Side-chain changes at a nanobody interface with Arabidopsis MIRO3

The target is mitochondrial Rho GTPase 3 (MIRO3) of Arabidopsis thaliana, represented by a sequence that may cover only one domain. The site is a largely helical surface bordered by loops and a strand, and the binder is a nanobody (VHH) of 120 residues. None of the designs has been made or assayed, so structures and binding effects alike are predictions.

Target sequence: RKVVQCFVFGPKNAGKSALLNQFIGRSYDDDSNNNNGSTDEHYAVNMVKEPGVISDTDKTLVLKEVRIKDDGFMLSKEALAACDVAIFIYDSSDEYSWNRAVDMLAEVATIAKDSGYVFPCLMVAAKTDLDPFPVAIQESTRVTQDIGIDAPIPISSKLGDVSNLFRKILTAAEN

Starting nanobody: QLQLQESGPGLVKPSETLSLTCTVSGGSISSGSYYWSWIRQPPGKGLEWIGHIWHSGRTYYNPSLKNRVTISVDTSKNQFSLKLSSVTAADTAVYYCARETIFDDYFDYRGQGTLVTVSS

Backbone model:
């Protein structure tokens, strides 16, 4: 598959916008992208390349931030049909951020199951350059084991961490 | 069309418990896609989030109010409720119930609001 659709969930201020901006910054150097039309749209598109890989094996990764418009748009069965991977970002220094991301994952999993869709879900621990909330590692280990998903993938405001996340997203989509 | 309506006493004495109920019509309170929230606006001030409840009963409260707040849900009546204990004049405000989307931090529907005055 040449195009991977990654849905990005997470509470406000968890780092969703920063992740999308960092992802755009990596793709931004060739085309007239001065006005890419990203107003009111909450997605980012880039090619993801592996070292030594020829362009025919490159994949397009689309990160789509889930938003609800003023009309009360709900996450629907039809919206999830396009999802190849779901990620749930939380602020690792904020227990409320963690709890809300867990609730989002539970609800997305319920909607997907009721609709017959199966896609991998990843937890992403953002802001790991800050002190984690008390019991953060113990809680995240316990919850991810109980749900049956991998431990949260750490990222920080430092640029290097986000490139590894994109590679992990593509690897999850292949399986 | 979804509608939310606050109800409860408009006057509460200091040190007592403020108790409000929100009745939801035109939609189900049992949906997992939404939190059911209480917010308030003291006279001449901005909105303050009080807390919310999910259909599972899981709650989260504003830390500044946490020790005094209880939010509950009654799915059989399609209602959720607020209790705020040990009130003072600082708790005088217009209280709103609202539907909060679980996937984003904003309210897509809000009640008309009810003024609660805390006074001797």
């Amino acid at each position: 598959r040449k195009v991977v659709q990654c849905f990005v969930f997470g509470p406000k201020n968890a780092g969703k916008s920063a992740l999308l901006n960092q992802f755009i910054g990596r793709s931004y150097d060739d085309d007239s992208n001065n006005n890419n039309g990203s107003t009111d749209e909450h997605y980012a598109v880039n090619m993801v390349k592996e070292p030594g890989v020829i362009s025919d094996t490159d994949k397009t990764l689309v990160l789509k931030e889930v938003r609800i418009k003023d009309d009360g748009f709900m996450l629907s069965k039809e919206a999830l049909a396009a999802c190849d991977v779901a990620i749930f970002i939380y602020d690792s220094s904020d227990e409320y951020s963690w709890n809300r991301a867990v609730d989002m994952l539970a609800e997305v999993a319920t909607i997907a199951k009721d609709s017959g869709y199966v896609f991998p879900c990843l937890m992403v621990a953002a802001k790991t350059d800050l002190d984690p909330f008390p019991v953060a590692i113990q809680e995240s280990t316990r919850v991810t084991q109980d749900i049956g998903i991998d431990a949260p993938i750490p990222i920080s405001s430092k640029l290097g961490d986000v490139s590894n996340l994109f590679r992990k997203i593509l690897t999850a989509a292949e399986n | 069309q979804l509608q939310l309506q606050e109800s409860g006493p408009g006057l509460v004495k200091p040190s007592e418990t403020l108790s409000l109920t929100c009745t939801v019509s035109g939609g189900s309170i049992s949906s997992g896609s939404y939190y059911w929230s209480w917010i308030r606006q003291p006279p001449g001030k901005g909105l303050e989030w009080i807390g919310h409840i999910w259909h599972s009963g899981r709650t989260y409260y504003n830390p500044s109010l946490k020790n005094r707040v209880t939010i509950s849900v009654d799915t059989s009546k399609n209602q959720f409720s607020l209790k705020l204990s040990s009130v003072t004049a600082a708790d005088t405000a217009v209280y709103y119930c609202a539907r909060e989307t679980i996937f984003d931090d904003y309210f897509d529907y809000r009640g008309q609001g009810t003024l609660v005055t805390v006074s001797s």

Numbering is sequential along each chain and follows no antibody scheme. Initially, the binder's F103, in CDR3, lies among target F9, L75, M104, E107 and V108. Binder E100 and D105 form salt bridges with target R100, while binder Y35, W54 and R58 gather around target D103. Each trial modifies the baseline, meaning the best design so far.

1. Relative to the baseline, Y34E/W54A is predicted to bind slightly worse. In CDR1, binder Y34 only grazes target M74, whereas the glutamate rests against target F73. In CDR2, alanine gives up nearly all the contact that W54 makes with target D103. Losing the broad indole surface is a plausible cause, although the two changes are not separated. Neither is kept.

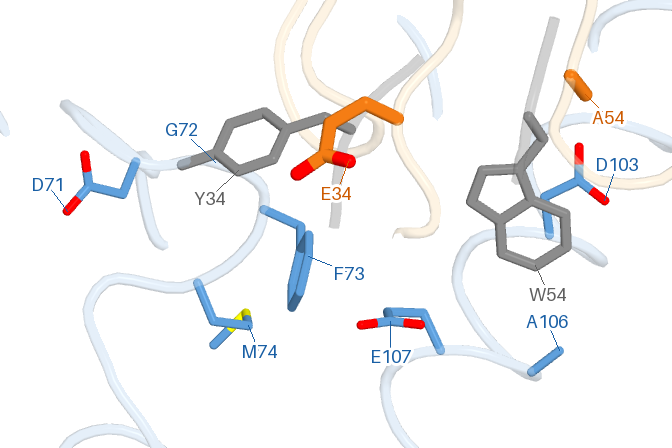
Y34E/W54A near target F73, M74 and D103, with old side chains in gray, new ones in orange and target residues in blue. The close-ups each come from a single predicted structure, whose polar contacts are dashed; some don't hold up in repeat predictions, and the text doesn't count them.

2. Calculations indicate that Y35D/R58N disfavors complex formation. Binder Y35 lies against target R100 and D103 and hydrogen bonds to the latter; aspartate substitutes a salt bridge to R100. At binder position 58, asparagine hydrogen bonds to target D103 but lacks the arginine's salt bridge to it and its contacts with target N99. Binder E100 also loses its pairing with target R100, so the new acid may merely displace an existing partner. The starting design remains the baseline.

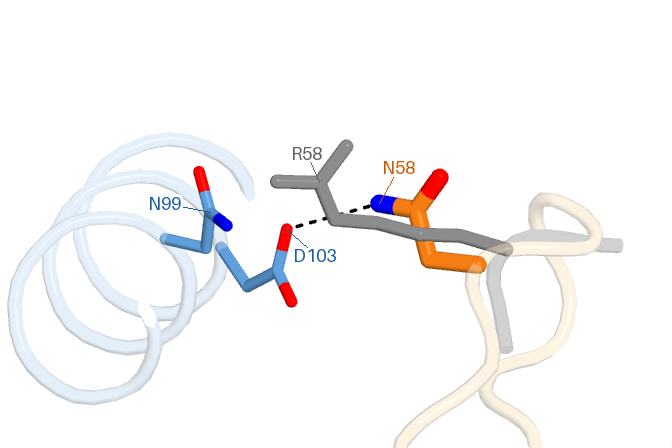
R58N beside target N99 and D103.

3. In the model, H55Y/D105E renders the binder stickier toward the target. Binder position 55 makes no stable contact as either residue. At binder position 105, aspartate pairs with target R100, whereas glutamate fits against target P11, K12 and R100 and hydrogen bonds to the K12 backbone. The extra methylene may let the carboxylate settle into this loop, where backbone amides can accommodate an anion, though an indirect contribution from Y55 is possible. Both changes enter the baseline.

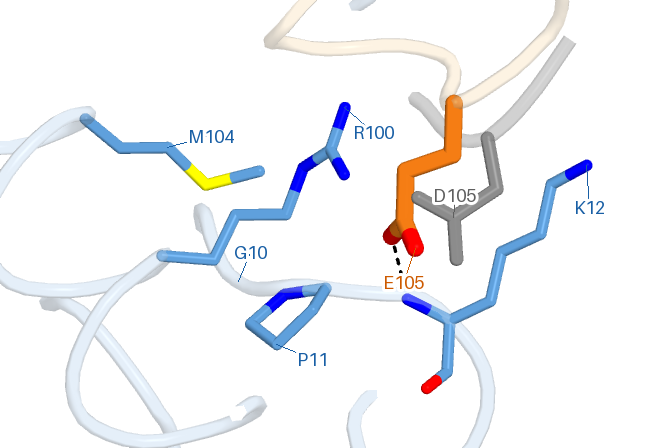
D105E with target G10, P11, K12 and R100.

4. With F103W/Y106E installed, the nanobody is expected to prove an equivalent binder. Tryptophan retains the phenylalanine's neighbors and also reaches target I68 and F73. Binder Y106 has no lasting contact, while its replacement forms salt bridges with target K12 and K69. However, binder S33 and Y34 lose their hydrogen bonds to target E107 and G72, which may offset these gains. The baseline stands.

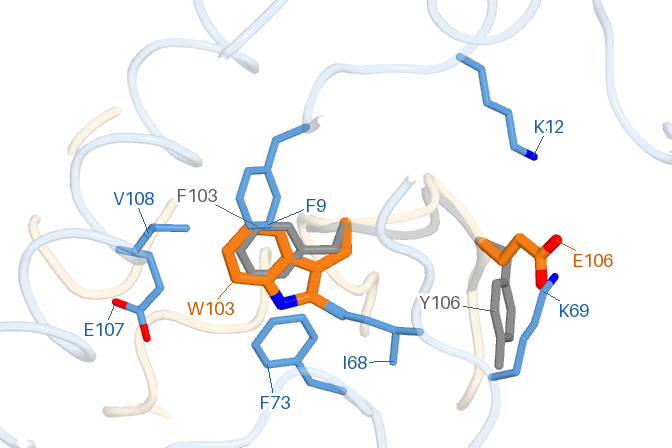
F103W/Y106E among target F9, K12, I68, K69 and F73.

5. As far as predicted binding goes, T101R/D104E/Y109P is detrimental. Binder position 101 keeps its backbone hydrogen bond to target R100, position 104 shifts from target R67 to I68, and position 109 loses a glancing contact with target D71. Binder S33 and Y34 also part from target M74 and G72. These modest differences do not clearly explain the result; proline may strain the base of CDR3 by restricting its backbone. All three changes are discarded.

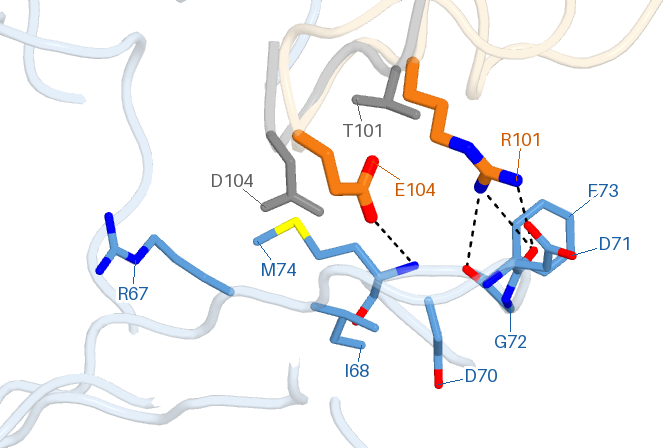
T101R/D104E near target R67, I68, D71 and G72.

6. Should E105D/Y106A/Y109I be made, recognition of the target is expected to deteriorate. Aspartate at binder position 105 keeps the hydrogen bond to the target K12 backbone and regains a salt bridge with R100, but no longer lies against P11. Of the two tyrosines removed, only Y109 brushes the target, at D71, and neither replacement makes a steady contact. This is consistent with a preference for the longer acid, although the tyrosines might support the shape of CDR3. Nothing is carried forward.

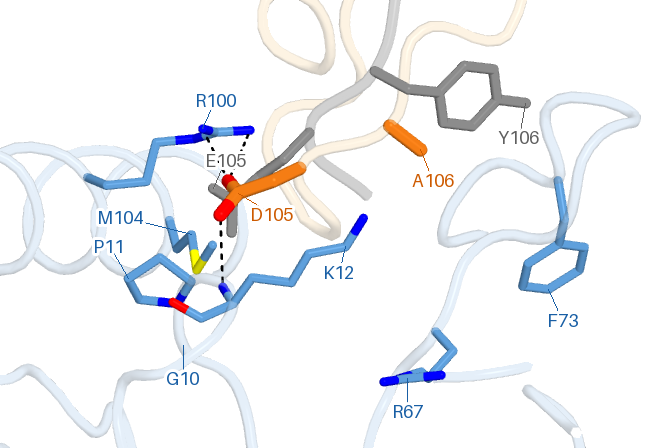
E105D/Y106A with target P11, K12, R67 and R100.

7. Relative to the baseline, T101K/F103W/D104E is predicted to bind slightly better. Binder E104 gains a hydrogen bond from its backbone to target K12, where D104 leaned on target R67. Tryptophan adds target L75 to the largely hydrophobic surroundings of binder position 103. Lysine loses the threonine's backbone hydrogen bond to target R100 and only skims D71, G72 and R100, while some CDR1 contacts also disappear. The small net gain cannot be assigned to one change, and all three join the baseline.

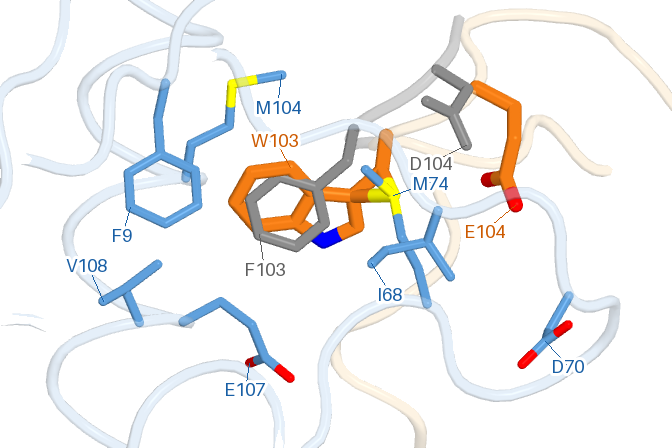
F103W/D104E among target F9, I68, M104 and V108.

8. Calculations indicate that I102M/W103F/E104D is roughly neutral toward complex formation. Methionine preserves the isoleucine's backbone hydrogen bond to target R100 and contact with M104, and extends to target D103. Phenylalanine touches target I68 in place of L75, and aspartate adds hydrogen bonds to the backbone of target I68 and K69. Meanwhile, binder R58 loses its hydrogen bonding to target N99, so gains in CDR3 may be cancelled in CDR2. The changes are not adopted.

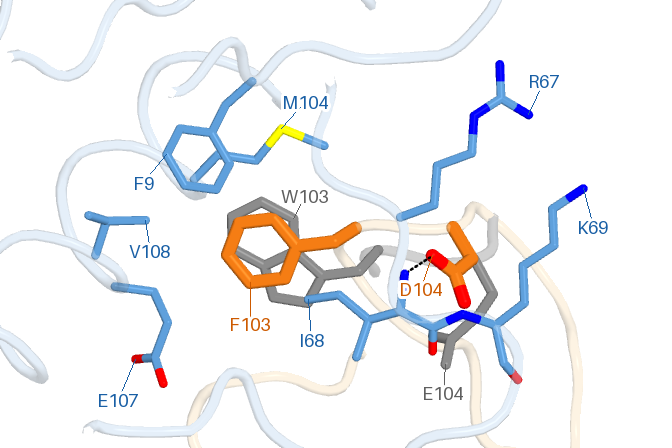
W103F/E104D near target F9, I68, K69 and M104.

9. In the model, Y34F/K101R leaves the binder about as sticky as before. Neither aromatic residue at binder position 34 engages the target steadily. Arginine turns the lysine's faint contact with target D71 into a hydrogen bond to its backbone. Such a bond may barely repay the cost of ordering and desolvating a flexible side chain. The baseline is unchanged.

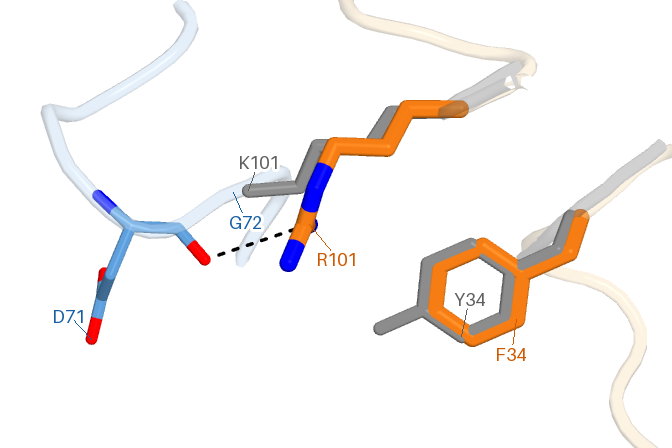
Y34F/K101R beside target D71 and G72.

10. With Y34F/W103F installed, the nanobody is expected to prove a comparable binder. Binder position 34 again has no steady partner, and phenylalanine at 103 meets the same target residues as tryptophan: F9, L75, M104, E107 and V108. Binder S33 regains its hydrogen bond to target E107, while binder E104 loses its bond to target K12. The smaller ring appears sufficient for this pocket, but the pair is not retained.

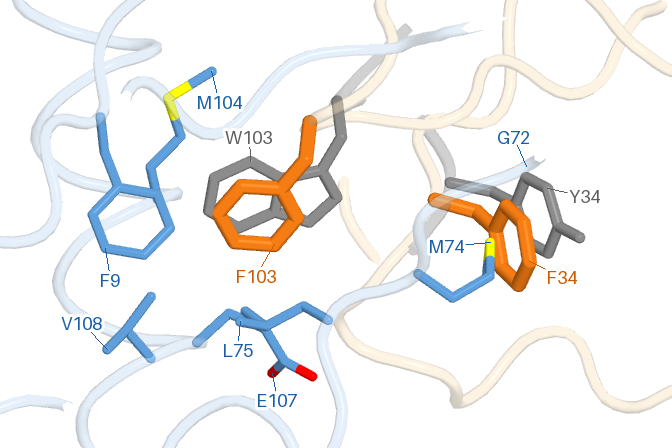
Y34F/W103F with target F9, M74, L75 and V108.

11. As far as predicted binding goes, W103F/E105Q is probably detrimental. Phenylalanine again keeps the tryptophan's partners. Glutamine retains the glutamate's contacts with target P11, K12 and R100, and even adds contact with M104 and a hydrogen bond to the G10 backbone. Since W103F seems tolerated in trial 10, the likelier liability is the loss of negative charge near target K12 and R100. The baseline keeps W103 and E105.

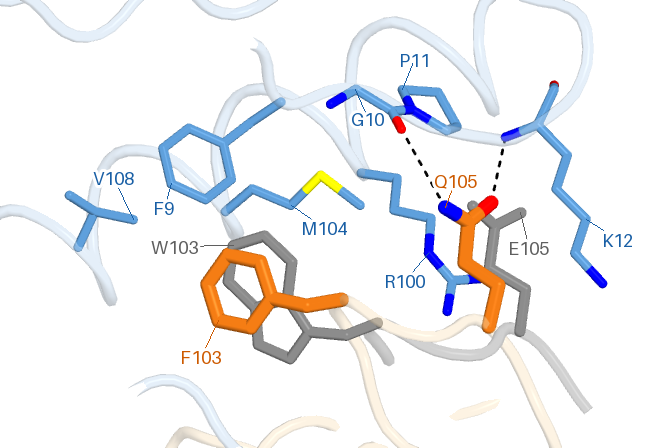
W103F/E105Q among target F9, G10, P11, K12 and R100.

12. Should Y106E/Y109S be made, recognition of the target is expected to continue essentially unaltered. Neither binder position holds a stable contact before or after, and the rest of the interface is undisturbed. Both tyrosines thus seem dispensable here, which points toward E105D as the liability in trial 6, although the substitutions and background differ. Neither change is kept.

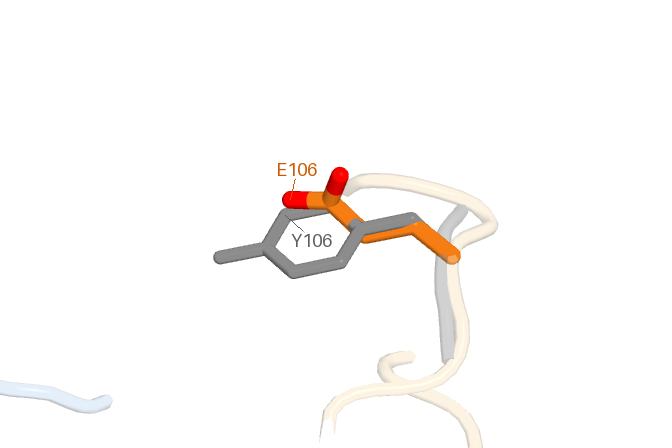
Y106E, with no target residue close enough to be drawn.

13. Relative to the baseline, I102M/W103F is predicted to bind better. The flexible, unbranched methionine lies across target D103 and M104, whereas isoleucine rests against M104 alone, and the backbone hydrogen bond to target R100 persists. Phenylalanine keeps the pocket contacts, and hydrogen bonds return between binder S33 and target E107 and between the binder K101 backbone and target R100. Trial 10 suggests that W103F is insufficient by itself, but methionine is never tested without it. Trial 8 differs only by E104D and shows no gain, which argues for glutamate at binder position 104 in this setting. Both changes enter the baseline.

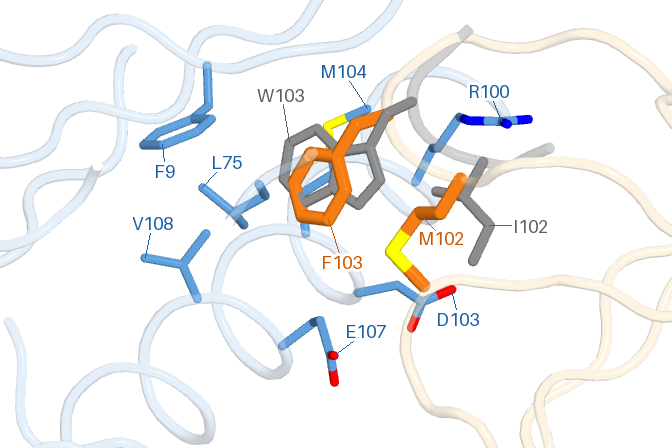
I102M/W103F with target F9, R100, D103, M104 and E107.

14. Calculations indicate that E100L slightly disfavors complex formation. Binder E100 forms a salt bridge with target R100, whereas leucine finds no steady partner. Binder W49 and H52 also lose touch with target Y96, as does binder W54 with target A106. New hydrogen bonds from binder Y34 to target D70 and from binder Y35 to target R100 may soften the loss of the charge pair. The baseline retains E100.

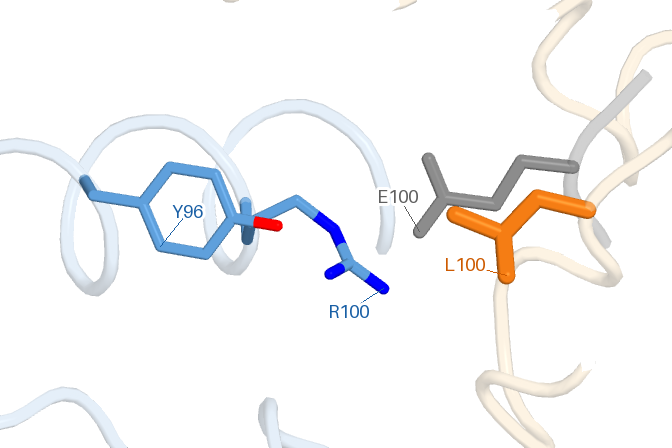
E100L beside target Y96 and R100.

The best design overall is that of trial 13, which carries H55Y/T101K/I102M/D104E/D105E. It is predicted to bind far better than the starting nanobody, and its interface is modelled with confidence.

Final nanobody: QLQLQESGPGLVKPSETLSLTCTVSGGSISSGSYYWSWIRQPPGKGLEWIGHIWYSGRTYYNPSLKNRVTISVDTSKNQFSLKLSSVTAADTAVYYCAREKMFEEYFDYRGQGTLVTVSS

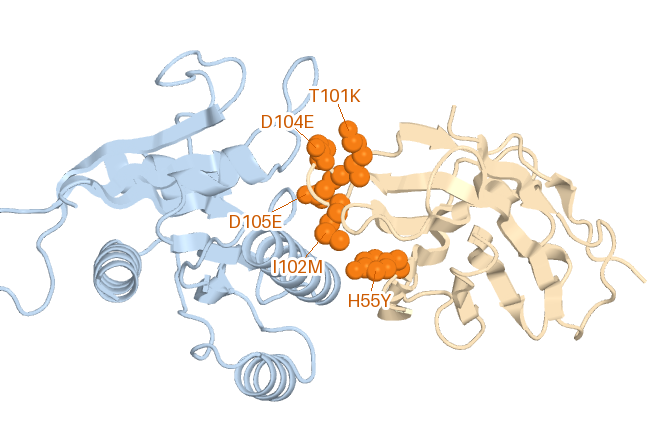
The final complex, with the target in pale blue, the binder in pale orange and side chains that differ from the start as orange spheres.

The predictions favor a binder that combines a hydrophobic anchor with complementary charges. Binder position 103 supplies an aromatic ring to the pocket around target F9, L75, M104 and V108; phenylalanine suffices, and fares best alongside binder M102 and E104. Glutamates at binder positions 100 and 105 suit target R100, with E105 also fitting the loop at target P11 and K12. Around target D103, the favored set is the binder's aromatic Y35 and W54 and cationic R58, though these are only tested in combined changes.

The changes to avoid, by the same predictions, are shrinking those three residues, removing the charge at binder position 100, and probably shortening or neutralizing E105 or placing proline at 109. Binder positions 34, 106 and 109 otherwise appear fairly tolerant, and additional polar contacts at the rim bring no reliable gain in predicted binding.